Scientist: The target is a RidA family protein from Bacteroidota: MSDQINYINPEGLFKSPAFSQAVTVQGKGKTIYIGGQNAADAEAKLVGCDDIGKQTEQAMKNIQLILEACGAGFQHLVKMTIFMVDGQDVMKGFEASQKFLGQSKNPPAVSVVKVAALGRPEYLVEIEGIAFLPE

The starting binder is a nanobody: QVQLVESGGGLVQPGGSLRLSCAASGFTFRVVVMNWYRQVPGQGLEWVTSIGNGGNILYADSVKGRFTVSRDNPKSTVSLQMNSLKPEDTGVYYCMAHLSWGLLFLHWGQGTQVTVSS

Here is the predicted structure of the unmutated complex.
Amino acid sequence: MSDQINYINPEGLFKSPAFSQAVTVQGKGKTIYIGGQNAADAEAKLVGCDDIGKQTEQAMKNIQLILEACGAGFQHLVKMTIFMVDGQDVMKGFEASQKFLGQSKNPPAVSVVKVAALGRPEYLVEIEGIAFLPE
Amino acid sequence: QVQLVESGGGLVQPGGSLRLSCAASGFTFRVVVMNWYRQVPGQGLEWVTSIGNGGNILYADSVKGRFTVSRDNPKSTVSLQMNSLKPEDTGVYYCMAHLSWGLLFLHWGQGTQVTVSS
């Protein structure tokens, strides 16, 4: 375990093996700020019209490409934020993400926010993140 | 339609054992985090243990070494083996499910009574 990254789950807050309440990062390394990803492919075409599962899968593929370009993987995530259009089936979106995330012993901090709409009306999900690659 | 139903509670003497079971239906069991909580008389709701969808496990300090949680994804069940029971383990035990995307898809069972008394 790197002493540069600490996963903080204080007494008095809900505890879960699936997410951390906070993650602290200190020392030398590369901090990666991942812009919000929607279900747009390399040609900016929508993937998975009206399908939160397919849209989540594409958003996760985009995040995977970004991480790989930075020399990182999903295990380096320290923060993940998911924006989901209200009314969508959370379980279908979550299931689609699982092939990328799996179970981590040191999970990131996670936020999920339901929104009225995203940048294009066809987008049902947007996922952003922060990763850290220690030196 | 989402249901979590606990069973296996009862009256047991100190030092005894019980095995609780939680049967799940109406959702994709293999992807959720499963938890056991207990409502102890005179105290609030207390977290006991969690088992993630990948099998990683956390225990409260008060039960480590005595309790063992397990899950059977094909049968959509989570179990809690409770050994070396103490009177302070008395309470209503609830299973609870949530996603690793925070406390979304938060569902509780109805509870099963465990009484440890001579």

How does it sit?

Colleague: All structures and binding effects here are computed, with nothing measured. Numbering runs sequentially along each chain. In CDR3, Trp101 rests against a hydrophobic target surface including Ile82, Phe94 and Val112. CDR1 meets the target helix bearing Met91 and Glu95, while CDR2 reaches the target loops at Pro17 and Gln103.

Scientist: The backbone of binder Gly54 hydrogen-bonds to target Gln103. How does binding shift, if at all, with p.Gly54Asp?

Colleague: It isn't predicted to shift, so the parent stays. Aspartate lies against Gln103 without that bond, perhaps an even exchange.

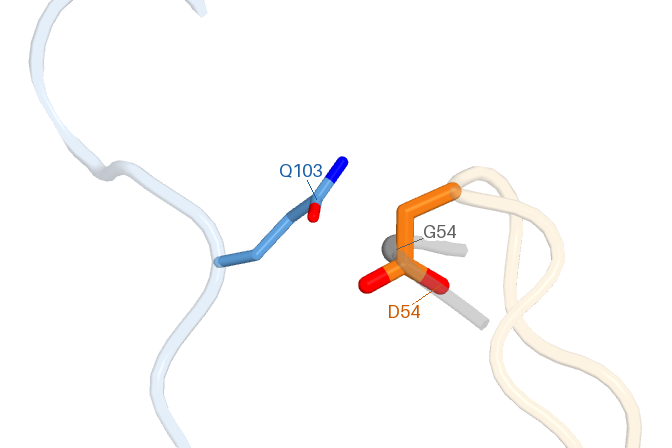
The mutation p.Gly54Asp beside target Gln103, with the old residue gray, the new orange and the target blue. Throughout, dashed lines are the polar contacts of just the one model drawn; some don't hold up in repeat predictions, and the text doesn't count them.

Scientist: Binder Gly52 grazes target Pro17. What happens with p.Gly52Ala?

Colleague: Predicted binding stays put, as does the parent. Alanine grazes target Gln103 instead, probably burying too little surface to matter.

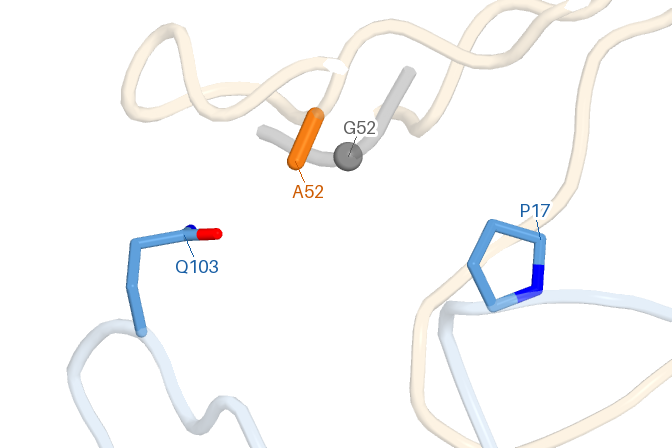
The mutation p.Gly52Ala with target Pro17 and Gln103.

Scientist: Binder Thr28 touches and hydrogen-bonds to target Glu95, while Asn53 skims target Gln98 and Gln103. Does p.Thr28Val with p.Asn53Ser make it stick better?

Colleague: No, modelled binding stays roughly where it was, and neither is kept. Valine meets target Met91, and serine skims Gln98. Hydrophobic contact may offset the lost hydrogen bond.

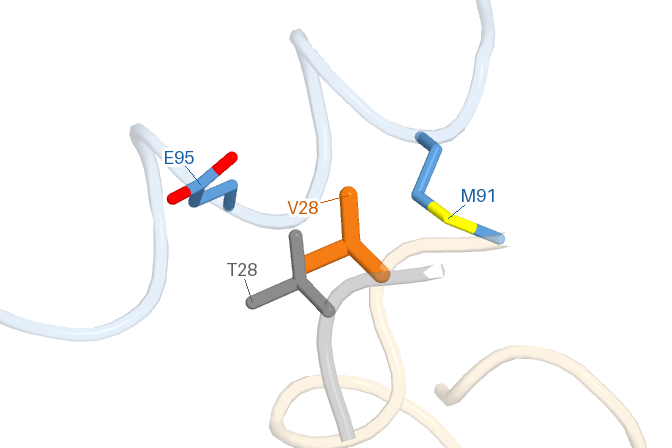
The mutation p.Thr28Val with target Met91 and Glu95.

Scientist: Binder Ser50 contacts target Pro17, and Leu103 contacts target Phe14 and Phe19. How does binding shift with p.Ser50Arg plus p.Leu103Met?

Colleague: It shifts sharply downward in the prediction, so the parent stands. The variant cannot be placed reliably, leaving no contacts to explain the drop.

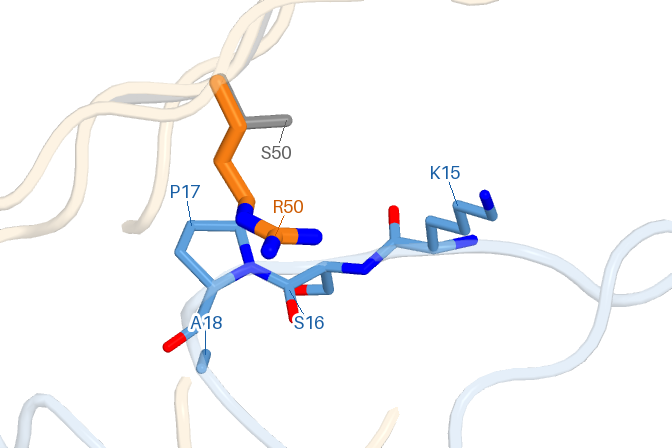
The mutation p.Ser50Arg, overlaid on the parent's pose, with target Lys15, Ser16, Pro17 and Ala18.

Scientist: In CDR3, His98 touches target Phe14 and Phe19 and hydrogen-bonds to target Ser16, while Phe105 touches target Met91. What happens with p.His98Thr and p.Phe105Trp?

Colleague: Predicted binding increases, making this the parent. Threonine has no stable contact, but tryptophan covers target Val90 and Met91. Binder Leu104 gains target Lys114, while binder Leu99 and Trp101 shed some contacts. The larger ring may suit that hydrophobic stretch of helix, though neither mutation is tested alone.

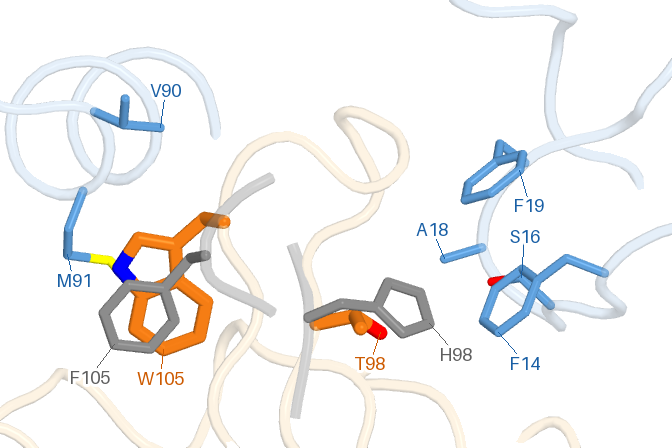
The mutations p.His98Thr and p.Phe105Trp with target Phe14, Ser16, Phe19, Val90 and Met91.

Scientist: Binder Val32 brushes target Met91, and Leu103 rests on target Phe14. Does p.Val32Trp with p.Leu103Met help?

Colleague: No, computed binding is far worse, and both are dropped. With no trustworthy placement, the cause remains unclear.

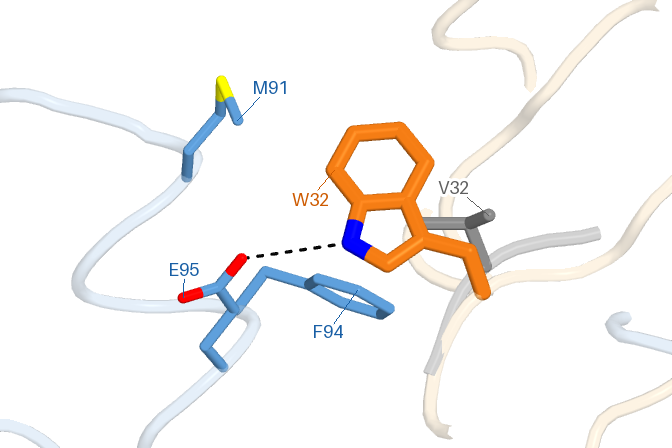
The mutation p.Val32Trp with target Met91, Phe94 and Glu95.

Scientist: Binder Gly54 now only grazes target Gln103. Does binding shift with p.Gly54Asn?

Colleague: No shift is predicted, so the parent remains. Asparagine hydrogen-bonds to the backbone of target Ser104, while binder Asn56 moves its bond from there to target Lys105, and Trp105 loses target Val90. Gains and losses plausibly cancel.

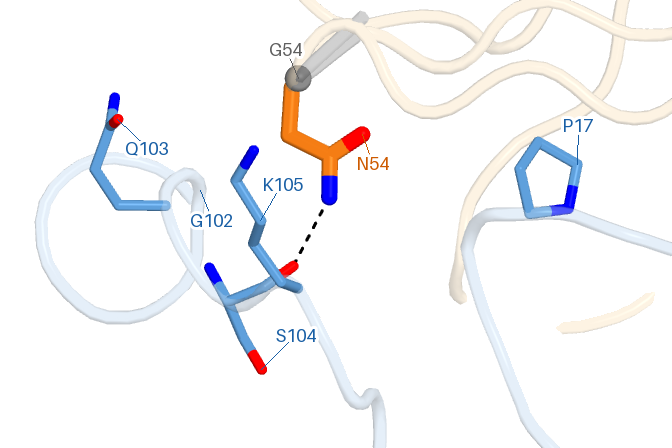
The mutation p.Gly54Asn with target Gln103, Ser104 and Lys105.

Scientist: What happens with p.Leu103Trp, replacing the leucine against target Phe14?

Colleague: Modelled binding decreases, so leucine stays. Tryptophan leaves Phe14 and scarcely reaches target Val112, and binder Met96 loses Phe14 too. The ring is probably a poor fit here.

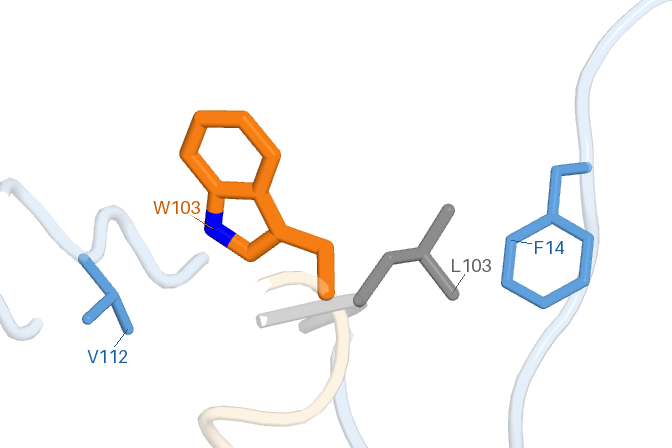
The mutation p.Leu103Trp with target Phe14 and Val112.

Scientist: Binder Gly54 skims target Gln103, and binder Gly102 skims target Phe19. Do p.Gly54Lys and p.Gly102Ile improve things?

Colleague: No, they worsen predicted binding and are discarded. Lysine hydrogen-bonds to the backbone of target Gln98, and isoleucine meets target Val112. Other helix contacts appear, but binder Leu104 and Trp105 lose target Val90, and Asn56 loses its bond to target Ser104. Replacing flexible glycines may displace the loops.

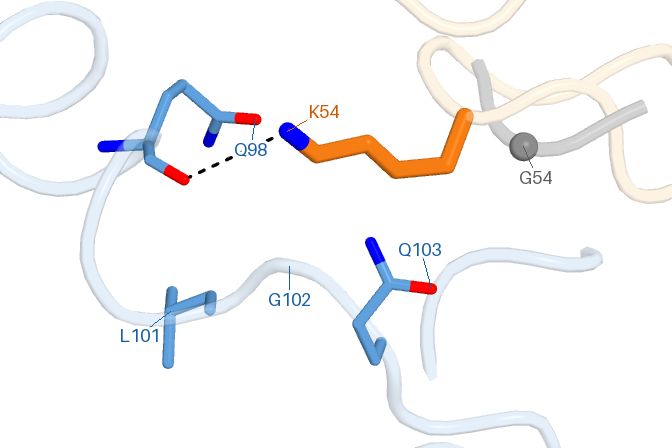
The mutation p.Gly54Lys with target Gln98, Leu101, Gly102 and Gln103.

Scientist: In CDR1, Val31 sits against target Phe94 and Gln98. How does binding shift with p.Val31Leu?

Colleague: It shifts upward in the prediction, giving a new parent. Leucine lies against target Glu95 and Gln98. Binder Trp101 regains target Ser97, though Thr28 loses its packing with Glu95 and Ser100 loses Phe94. The longer side chain may fit better along the carbon stems of those polar helix residues.

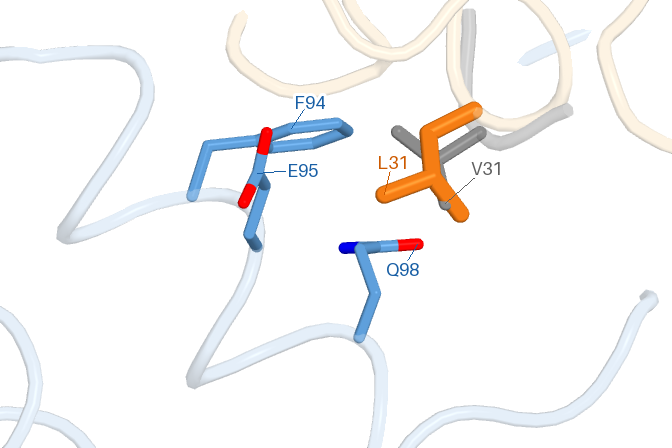
The mutation p.Val31Leu with target Phe94, Glu95 and Gln98.

Scientist: Binder Val32 brushes target Met91, while Leu104 contacts target Val90, Val112 and Lys114. What happens with p.Val32Ile and p.Leu104Val?

Colleague: Computed binding increases, and both carry forward. Isoleucine settles against Met91, while valine keeps Val90 and Val112 but releases Lys114. Fuller hydrophobic contact with the methionine could help, but the two effects cannot be separated.

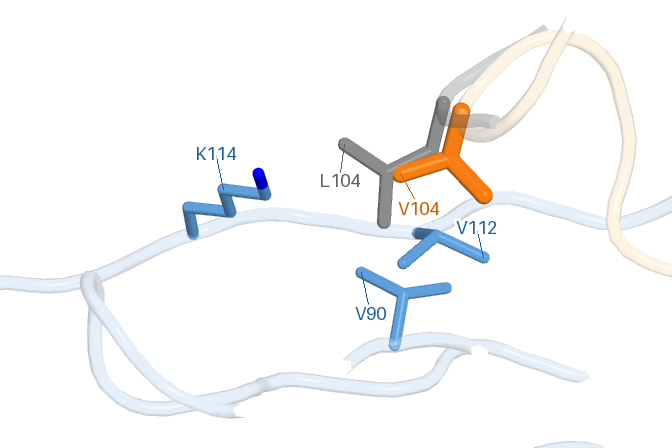
The mutation p.Leu104Val with target Val90, Val112 and Lys114.

Scientist: Binder Ser50 touches target Pro17, and Leu103 touches target Phe14. Does p.Ser50Val with p.Leu103Met make it stick better?

Colleague: No, predicted binding is much worse, so the parent holds. Both contacts survive, but binder Val33 loses Pro17, framework Trp47 loses target Lys15, and Asn56 loses its bond to target Ser104. Methionine at 103 recurs in the steep drops so far, making it a suspect, although it always has a partner mutation.

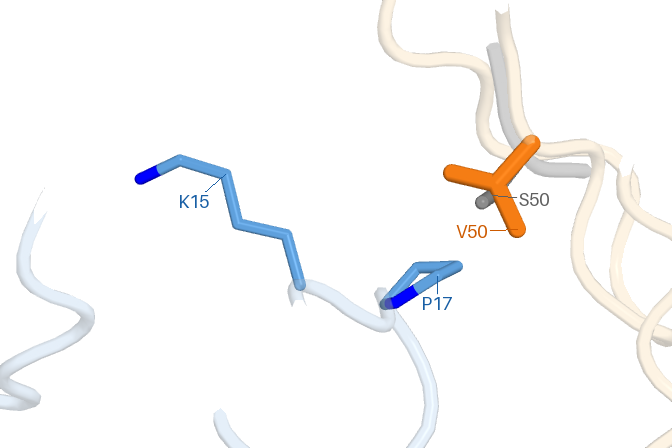
The mutation p.Ser50Val with target Lys15 and Pro17.

Scientist: In this parent, the Gly54 backbone hydrogen-bonds to target Gln103. Does p.Gly54Asn shift binding here?

Colleague: Modelled binding doesn't shift, and glycine stays. Asparagine touches Gln103, hydrogen-bonds to the backbones of target Pro17 and Ser104, and bonds through its own backbone to target Lys105. Binder Asn56 swaps Ser104 for Pro17 and Lys105. These extra bonds may merely replace bonds to water.

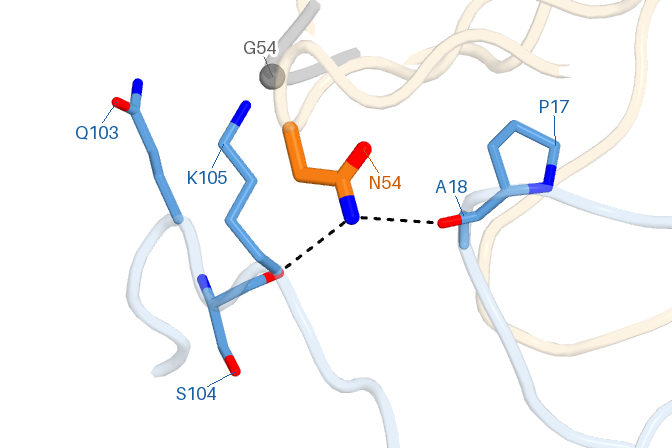
The mutation p.Gly54Asn with target Pro17, Gln103, Ser104 and Lys105.

Scientist: Binder Asn53 lies against target Gln103 and hydrogen-bonds to it through its backbone, while Thr98 grazes target Phe14. What happens with p.Asn53Gly and p.Thr98His?

Colleague: Predicted binding decreases, and neither is retained. Glycine hardly reaches Gln103, while histidine rests on Phe14. Contacts with target Met91 and Phe94 grow, but binder Trp47 loses target Lys15. Losing the hold on Gln103 may be costly, or histidine may suit 98 less well.

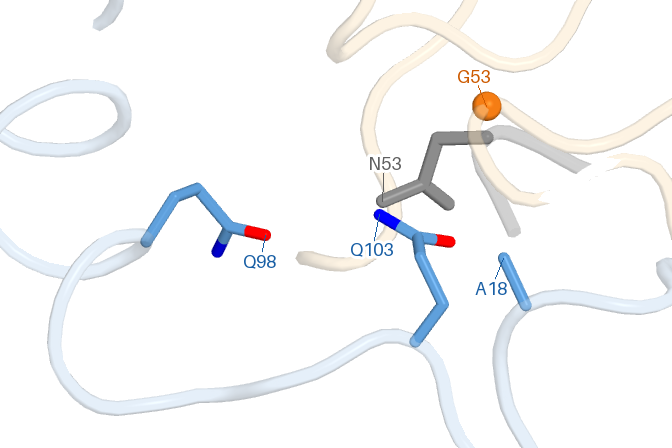
The mutation p.Asn53Gly with target Ala18, Gln98 and Gln103.

Scientist: Binder Ile32 contacts target Met91, and Asn53 holds target Gln103. Do p.Ile32Phe and p.Asn53Glu help?

Colleague: No, computed binding is far worse, so the parent stays. Phenylalanine keeps Met91, but glutamate leaves Gln103 and only brushes target Gln98. That loss, the added charge or aromatic crowding could be responsible.

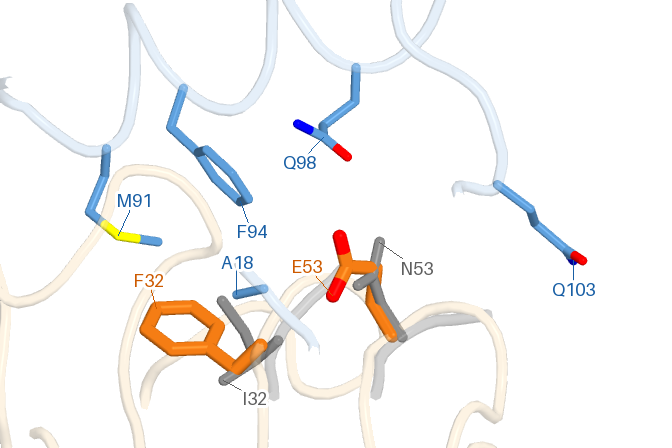
The mutations p.Asn53Glu and p.Ile32Phe with target Met91, Phe94, Gln98 and Gln103.

Scientist: Arg30 in CDR1 has no lasting target contact. How does binding shift with p.Arg30Pro?

Colleague: No real shift is expected, and arginine stays. Proline also lacks a stable contact, which may explain the tolerance, although binder Asn53 loses its backbone bond to target Gln103.

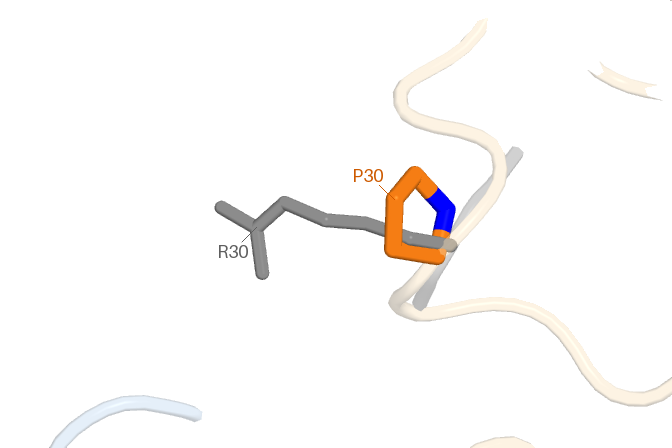
The mutation p.Arg30Pro, with no target residue close enough to draw.

Scientist: Which design comes out best?

Colleague: The one carrying p.Val31Leu, p.Val32Ile, p.His98Thr, p.Leu104Val and p.Phe105Trp. It is predicted to bind far better than the start, with moderate confidence in its interface: QVQLVESGGGLVQPGGSLRLSCAASGFTFRLIVMNWYRQVPGQGLEWVTSIGNGGNILYADSVKGRFTVSRDNPKSTVSLQMNSLKPEDTGVYYCMATLSWGLVWLHWGQGTQVTVSS

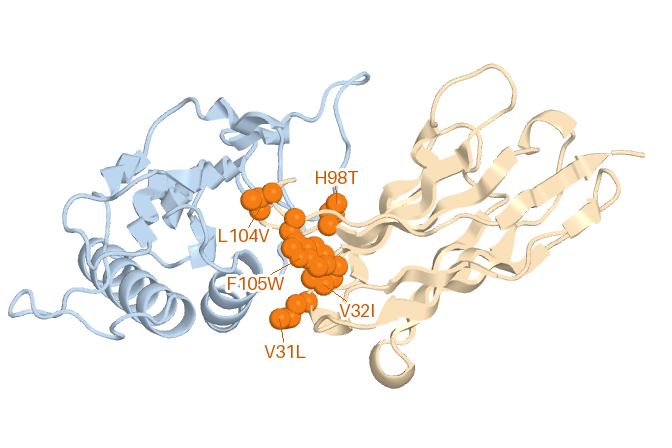
The final complex, with the target pale blue, the binder pale orange and the changed side chains as orange spheres.

Scientist: So what does this target want from a binder?

Colleague: The predictions favor well-sized hydrophobic side chains along its helix and neighboring strands. Binder Trp101, never varied, spans target Ile82, Met84, Phe94 and Val112. Leucine at 31, against target Glu95 and Gln98, is the only gain shown alone. Paired changes support binder Ile32 and Trp105 on target Met91, Val104 on target Val90 and Val112, and a small threonine at 98.

At the target's loops, they favor keeping binder Leu103 on Phe14, a small serine at 50 against Pro17, and a neutral, polar asparagine at 53 against Gln103. Extra hydrogen bonds from binder position 54 bring no predicted benefit. The predictions argue against tryptophan at 103 and, less certainly because those mutations come in pairs, against methionine there, aromatics at 32, larger residues at 50 or 102, lysine at 54, and glycine or glutamate at 53.